The target is universal stress protein UspA from a Clostridiales bacterium.

Target sequence: MGKSHNVLICVTRQRSCERLIRVGYERSKLSGGKPYVIHVAPIGENFLGNPKEGEALDYLFDISKQVGAEMTVLRSDEVVEVLSSFSEKHGIGIMVLGEPPKSQHKSNIIERLKRKLKDVEFIVVPA

Starting binder sequence: MSKKRRRRKKLLRMMERQAKRMKKLLKRKKKGSNPEDKPEFNNLINMLDNLIEQFKEYVKKGRAPPKDQIQDFLYFMRKALKLIKSSQ

Predicted structure:
């Protein structure tokens, strides 16, 4: 069976969204797969770290329109499970993520995702 | 079994019905909308589906959905209604 060409772009903060989406969109053009954008905010935290959550949601929907990507916004403290379930459901073969802040390196979210999603290519975009 | 569990299931069924109605309205209005607006309809339909799916998982595990997620549901229901009214 061939690898999936679909691309999942995992955004966390508004500051980095444009860069991540650009990387993922260009990769979806090369792969011929469908681009998806997902934002998983922890329970009790603001979408994209923006206290004006309506602005954050409008921003995400606008970008979805510009690049033709399906947009998913969720709250969950179980980000690895959400991303892996989404990836299996939508046949994701390429995942684009931002490099985590140094303070969060010990959580190892990217490594946990790599262990769960062995057939997925990961693109970690530098800060 | 418990009163809390029965109340949570009743609330979930009500929210599912409200979401189903809203999704039908969104789909109907999407058919007549400009192509450039169709992704907004799709995104709202997707958001309602995802929230209901999450609510089902909480109820299945015997937990209440977090208040943040209930507020998200109400926000997206209001946003959907505004979109439907503005595309009349």
């Amino acid at each position: 069976m061939g690898k999936s060409h679909n691309v999942l772009i995992c955004v966390t903060r508004q500051r980095s969204c444009e860069r991540l989406i650009r990387v993922g969109y260009e990769r979806s053009k090369l792969s011929g797969g469908k681009p998806y954008v997902i934002h998983v905010a922890p329970i009790g935290e603001n979408f994209l770290g923006n206290p004006k959550e309506g602005e954050a949601l409008d921003y995400l929907f606008d970008i979805s329109k510009q690049v033709g990507a399906e947009m998913t916004v969720l709250r969950s403290d179980e980000v690895v499970e959400v991303l892996s379930s989404f990836s299996e459901k939508h046949g994701i073969g390429i995942m684009v993520l931002g490099e985590p802040p140094k303070s969060q390196h010990k959580s190892n979210i990217i490594e946990r995702l790599k262990r769960k999603l062995k057939d997925v290519e990961f693109i970690v975009v530098p800060a | 079994m418990s009163k809390k569990r029965r109340r949570r299931k009743k609330l979930l069924r009500m929210m599912e019905r409200q979401a189903k109605r809203m999704k039908k309205l969104l789909k109907r209005k999407k058919k007549g909308s400009n192509p450039e607006d169709k992704p907004e309809f799709n995104n709202l339909i997707n958001m309602l589906d995802n929230l209901i799916e999450q609510f089902k998982e909480y109820v299945k595990k015997g937990r209440a959905p977090p208040k943040d997620q209930i507020q998200d549901f109400l926000y997206f229901m209001r946003k959907a209604l505004k979109l439907i009214k503005s595309s009349q």

All structures and outcomes here are computed predictions, with no experimental measurement behind them.

With the starting binder as the template, the design to be modified and compared against, what do the replacements Leu44→Tyr, Asn46→Ile and Tyr58→Trp in helix 2 do together?

Result: The variant ranks worse and is set aside. Binder Ile46 lies against target Glu70 and Thr72, but lacks the hydrogen bonds that Asn46 makes to Thr72 and the Met71 backbone. Binder Tyr44 still touches target Phe61, while binder Lys79 loses contact with that ring. Trp58 meets target Ile43 more fully than the tyrosine does. No single replacement can be blamed.

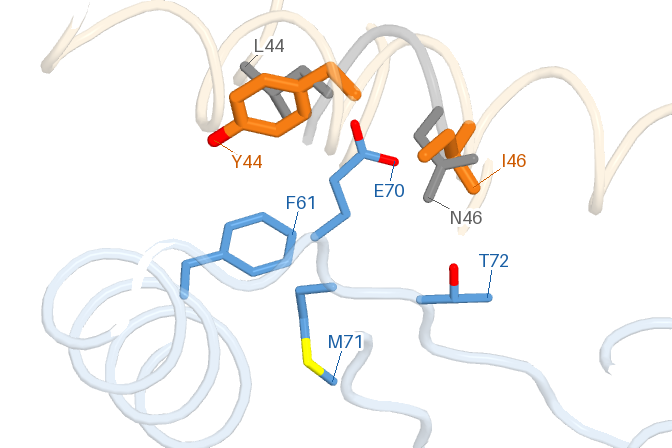
Asn46→Ile and Leu44→Tyr, with old side chains gray, new ones orange, and target Phe61, Glu70, Met71 and Thr72 blue. The close-ups each come from a single predicted structure, whose polar contacts are dashed; only those that persist from model to model count as bonds in the text.

What follows from Asn43→Arg in the binder's helix 2?

Result: Predicted affinity falls sharply, so Asn43 stays. It rests against target Phe61 and Met71 and hydrogen bonds to Ser64 and the Met71 backbone. The variant cannot be placed reliably on the target, leaving its contacts unknown. A long, charged side chain plausibly fits poorly where this binding arrangement holds a compact amide.

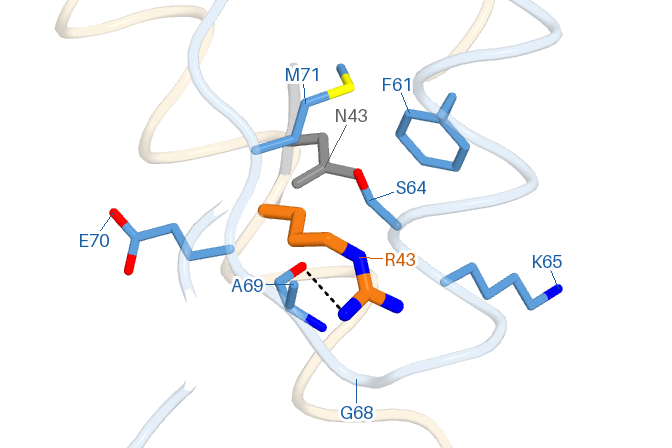
Asn43→Arg beside target Phe61, Ser64, Lys65 and Met71.

How does the binder fare with Asn46→Ser alone?

Result: The modelled interface deteriorates, and the template is unchanged. Serine only grazes target Thr72, and the hydrogen bonds to that residue and the Met71 backbone disappear. Its hydroxyl is probably too close to the helix to reach those partners in this pose.

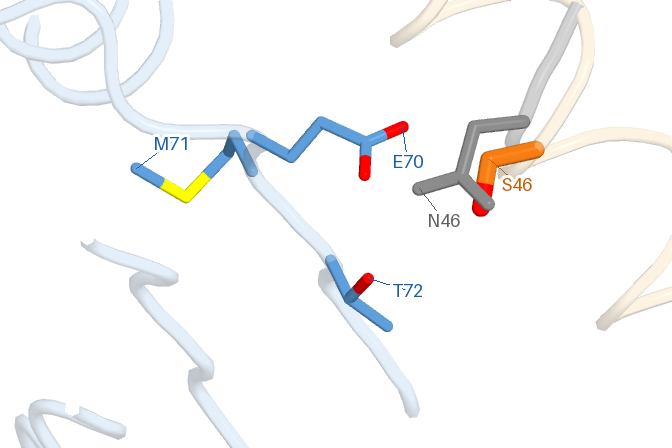
Asn46→Ser with target Glu70, Met71 and Thr72.

What if Pro39→Gly in helix 2 accompanies Asp72→Ser and Phe76→Gln in helix 3?

Result: This variant ranks far worse and is dropped. In the template, Pro39 only brushes target Lys65, but Asp72 contacts target Phe47 and forms a salt bridge with Arg75, while binder Phe76 covers target Leu57 and Phe61. Removing a charge pair and a hydrophobic ring could be costly, and glycine can loosen a helix. No dependable pose emerges, and these effects cannot be separated.

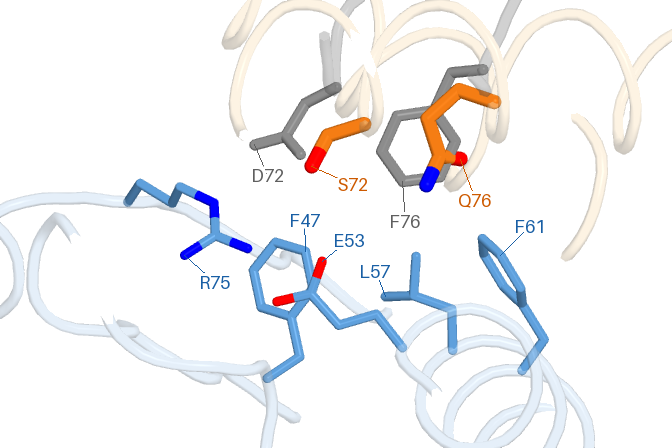
Asp72→Ser and Phe76→Gln with target Phe47, Leu57, Phe61 and Arg75.

What is the effect of Leu44→Phe on its own?

Result: Predicted affinity falls, and leucine is retained. Either side chain touches target Phe61, but with phenylalanine, binder Lys79 leaves that ring and binder Asn46 loses its hydrogen bonds. The Lys79 contact also vanishes in the Tyr44 variant, suggesting that an aromatic ring here crowds the surrounding interface.

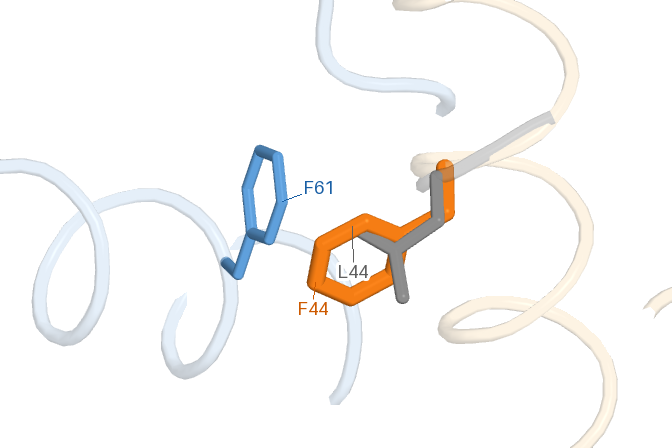
Leu44→Phe next to target Phe61.

How does Met47→Ile, also in helix 2, compare with the template?

Result: It ranks better and becomes the new template. Ile47 keeps methionine's contacts with target Phe61 and Val73 but not Thr72, and binder Glu40 now reaches Phe61. A compact, branched hydrophobic side chain may fit here with less flexibility to give up. The gain comes even though binder Asn46 loses its hydrogen bonds to target Met71 and Thr72, and binder Asn50 leaves target Leu74, so those contacts are not indispensable.

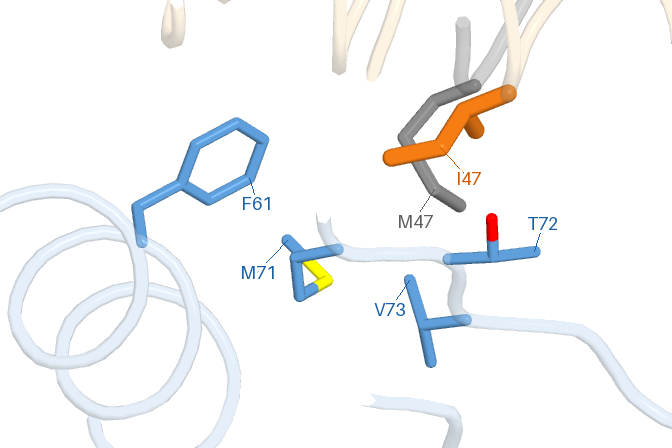
Met47→Ile among target Phe61, Met71, Thr72 and Val73.

With Ile47 in place, what does Asn43→Arg do?

Result: The modelled interface deteriorates severely, and the replacement is rejected. Again no reliable pose is found. The template's Asn43 still bonds to target Ser64 and the Met71 backbone, so the change at position 47 apparently does little to make room for arginine.

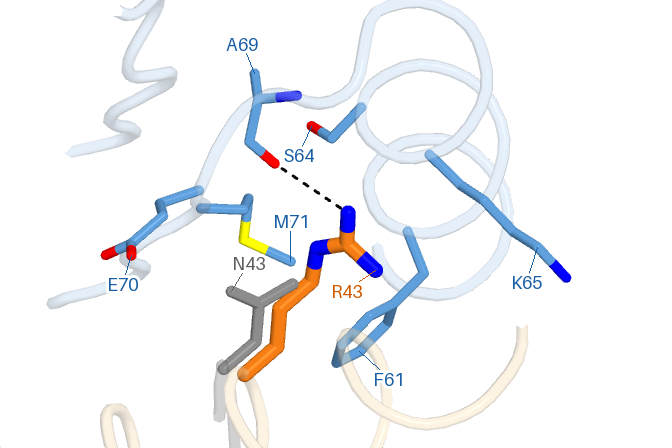
Asn43→Arg near target Phe61, Ser64, Ala69 and Met71.

What happens when Glu40→Asp shortens an acidic side chain in helix 2?

Result: Predicted affinity rises, and Asp40 joins Ile47 in the template. Whereas Glu40 leans on target Phe61, Asp40 lies against target Lys65 and forms a salt bridge with it, taking over from binder Asp37. Binder Pro39 also settles against that lysine, and binder Asn50 gains a hydrogen bond to target Thr72 and contact with Leu74. A positive partner probably suits the carboxylate better than an aromatic ring does.

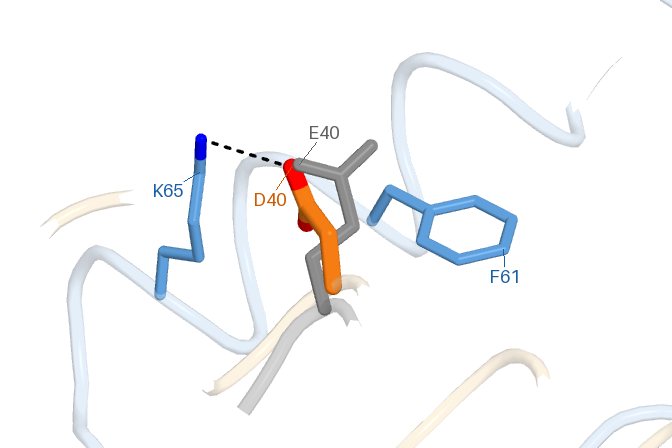
Emphasis on Glu40→Asp with target Phe61 and Lys65.

What comes of combining Pro39→Leu, Asn46→Ser and Asn50→Tyr along helix 2?

Result: The modelled interface improves, and all three replacements enter the template. The binder shifts on the target. Leu39 lies on target Gly68, Ala69 and Glu70, whereas proline touches Lys65. Ser46 hydrogen bonds to the target's Val73 backbone in place of asparagine's bond to Glu70. Tyr50 gives up the bond to target Thr72, but spreads across Phe47, Leu57, Val73 and Leu74 and hydrogen bonds to Arg75, a role suited to a large ring with a polar tip.

Binder Asn43 trades its bond to target Ser64 for one to the Ala69 backbone, and binder Ile47 exchanges target Val73 for Leu57. Broader hydrophobic coverage may explain the gain, though no replacement earns the credit alone. Ser46, unfavorable by itself earlier, has a partner within reach in this pose.

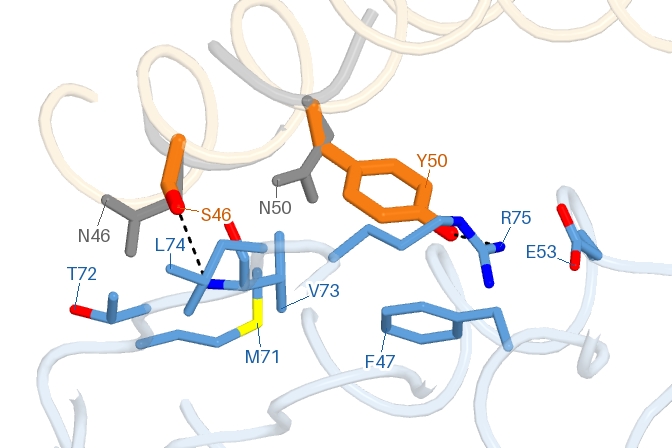
Asn50→Tyr and Asn46→Ser, with the old binder laid onto the new pose, beside target Phe47, Val73, Leu74 and Arg75.

How does Asn43→Arg fare on this template?

Result: Predicted affinity is about level, and Asn43 stays. Arginine keeps the contacts with target Phe61 and Met71 and the bond to the Ala69 backbone, but loses the bond to Met71. It also reaches target Ser64 and Lys65, bringing positive charges close together. Binder Asn42 and Gln54 gain hydrogen bonds to target Glu70 and Glu53, respectively. The shifted pose seems to accommodate a residue that the earlier templates cannot.

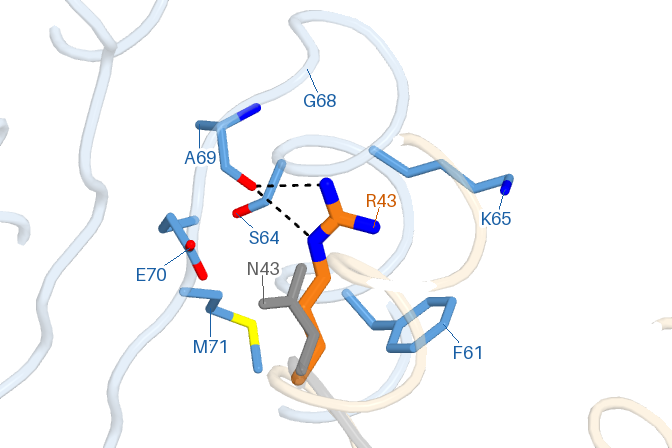
Asn43→Arg with target Phe61, Lys65, Ala69 and Met71.

Where do Leu39→Asn, Asn43→Trp and Leu44→Met leave the binder?

Result: It ranks far worse, and the template stands. Asn39 only skims target Gly68 to Glu70, and Met44 scarcely reaches target Phe61. Trp43 touches target Phe61 and Met71 without the backbone hydrogen bonds of asparagine. Binder Leu51 also loses contact with target Leu57. Looser packing and lost bonds probably both matter, in unknown proportions.

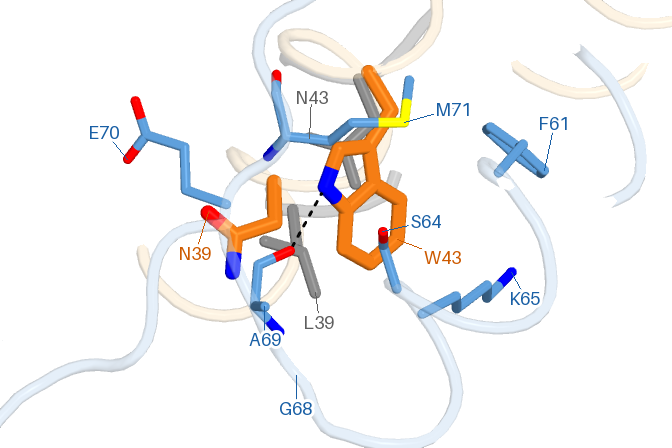
Asn43→Trp and Leu39→Asn with target Phe61, Gly68, Ala69, Glu70 and Met71.

What does Asn42→Lys in helix 2 change?

Result: The ranking hardly moves, and the replacement is not kept. Lysine rests against target Glu70, which asparagine only brushes, but no salt bridge appears despite the opposite charges. This extra contact seems to add little.

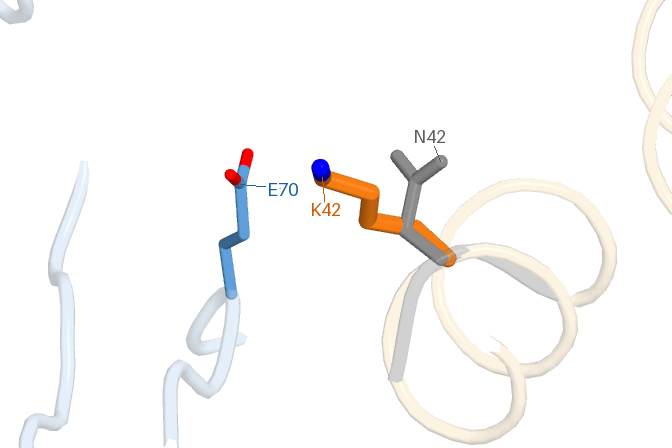
Asn42→Lys beside target Glu70.

How do Leu44→Ile and Leu51→Val in helix 2 combine with Phe76→Tyr in helix 3?

Result: Predicted affinity falls steeply, so none is adopted. Ile44 still meets target Phe61, but the shorter Val51 no longer holds target Leu57. Tyr76 hydrogen bonds to target Asp58 in place of phenylalanine's packing against Leu57 and Asp58. Binder Asn43 also loses its bond to the target's Ala69 backbone. Uncovering the hydrophobic Leu57 is a plausible cause, although the replacements are not tested separately.

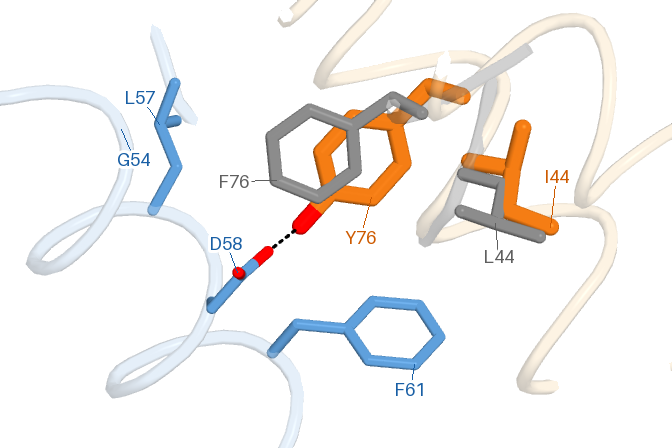
Phe76→Tyr and Leu44→Ile with target Gly54, Leu57, Asp58 and Phe61.

What does a positive charge do in helix 3, introduced by Tyr75→Arg?

Result: The variant ranks about the same, and Tyr75 remains. The binder's tyrosine lies against target Asp58 and hydrogen bonds to it, while arginine forms a salt bridge with the same residue. One polar interaction appears to substitute for the other.

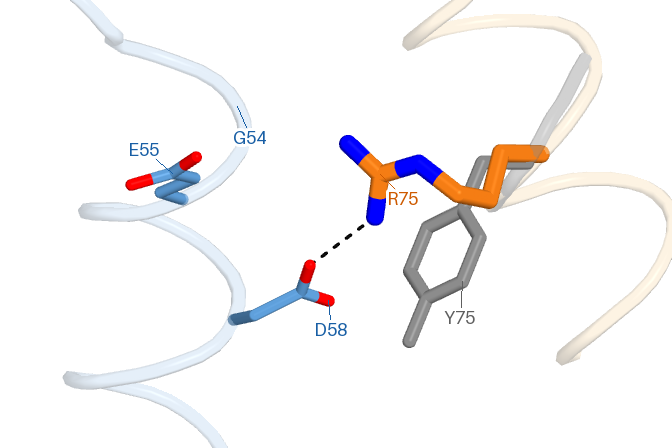
Binder Tyr75→Arg with target Gly54, Glu55 and Asp58.

How does the interface respond to Gln54→Val in helix 2?

Result: Predicted affinity holds steady, leaving the template as it is. Valine keeps contact with target Arg75 but cannot hydrogen bond to it. Binder Tyr50 and Glu57 pick up contacts with target Ala41 and Ile43, respectively. Either the lost bond is worth little or such gains offset it.

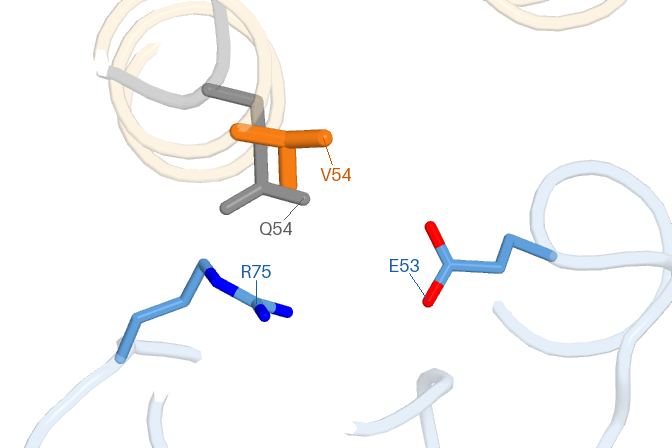
Gln54→Val near target Glu53 and Arg75.

What if Tyr75→Phe removes the hydroxyl from that helix 3 tyrosine?

Result: The modelled interface is about as good as before, and the template keeps tyrosine. The ring still lies against target Asp58 without the hydrogen bond, which suggests that this bond contributes little overall.

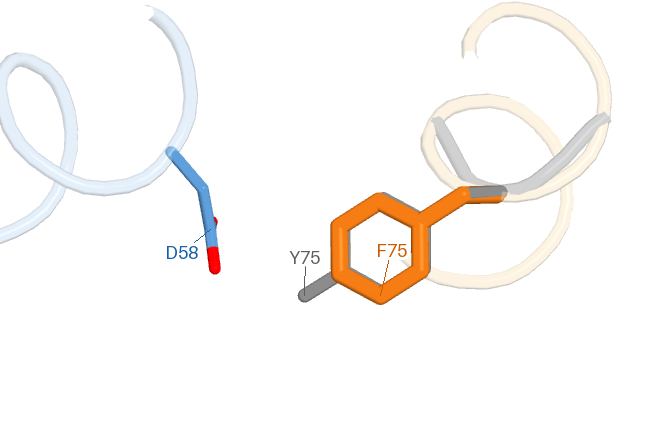
Binder Tyr75→Phe beside target Asp58.

What follows from reversing a charge in helix 2 with Glu36→Arg?

Result: There is no clear change in rank, and Glu36 is retained. Its salt bridge to target Lys65 is lost, and arginine finds no lasting partner. Binder Asp40 also pairs with that lysine, which may make Glu36 dispensable.

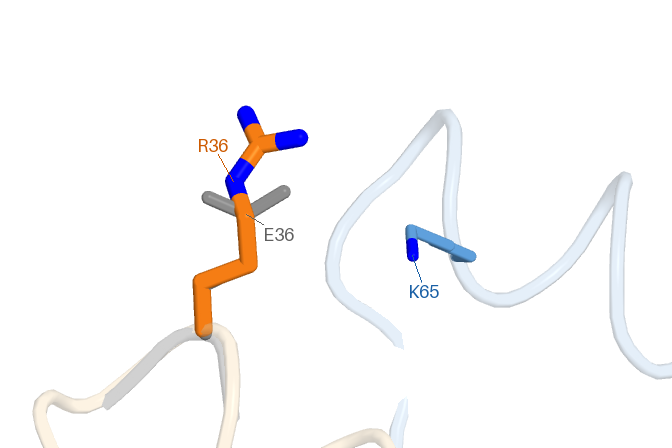
Glu36→Arg with target Lys65.

What do Asn43→Arg, Arg63→Lys and Tyr75→Arg do together?

Result: Predicted affinity is essentially unchanged, and the variant is not carried forward. Arg43 again bonds to the target's Ala69 backbone while sitting near the like charge of Lys65, and binder Arg75 pairs with target Asp58. Binder position 63, in a loop, makes no stable target contact with either side chain. The outcome agrees with the neutral single replacements at 43 and 75 on this template.

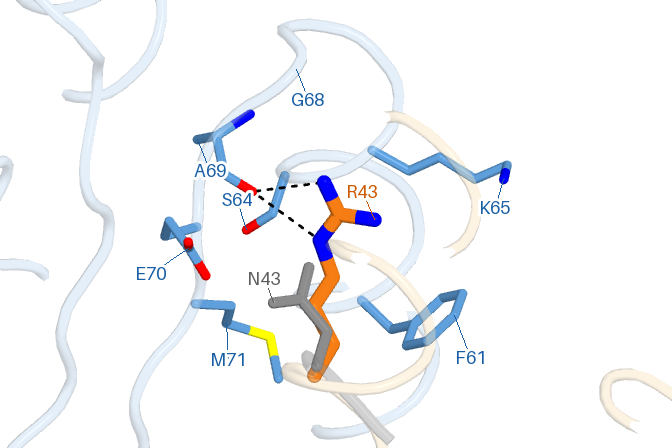
Asn43→Arg among target Phe61, Ser64, Lys65, Ala69 and Met71.

The best design overall carries Pro39→Leu, Glu40→Asp, Asn46→Ser, Met47→Ile and Asn50→Tyr. It ranks far better than the starting binder, and its interface is predicted with confidence.

Final binder sequence: MSKKRRRRKKLLRMMERQAKRMKKLLKRKKKGSNPEDKLDFNNLISILDYLIEQFKEYVKKGRAPPKDQIQDFLYFMRKALKLIKSSQ

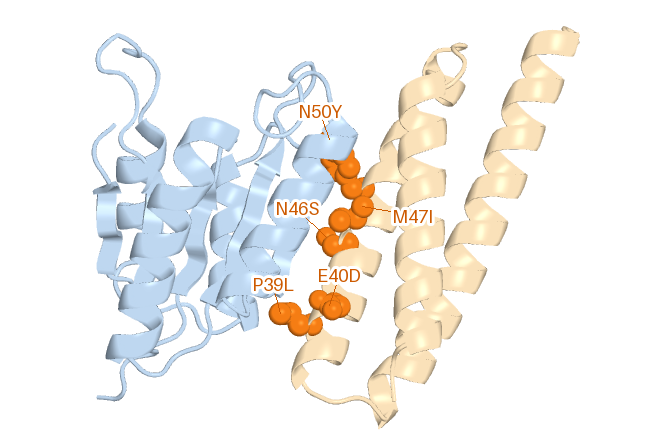
The whole final complex, with the target pale blue, the binder pale orange and side chains that differ from the start as orange spheres.

The predictions favor a binder whose helices 2 and 3 cover the hydrophobic surface around target Leu57 and Phe61. On the binder, that means leucine at 44 and isoleucine at 47, with support from combined replacements for leucine at 39 and 51, tyrosine at 50 and phenylalanine at 76. Compact polar side chains surround this core: Asp40 pairs with target Lys65, while Asn43 and Ser46 bond to the target backbone at Ala69, Met71 and Val73. Binder Lys79 pairs with target Asp58 but is never varied. Binder positions 36, 42, 54 and 75 tolerate the replacements tried.

The predictions disfavor an aromatic ring at binder position 44, and combinations that put smaller or more polar side chains at 39, 51 or 76. Bulk at 43 is risky, with arginine at best neutral and only after the pose shifts, so a replacement is best judged on the template that will carry it.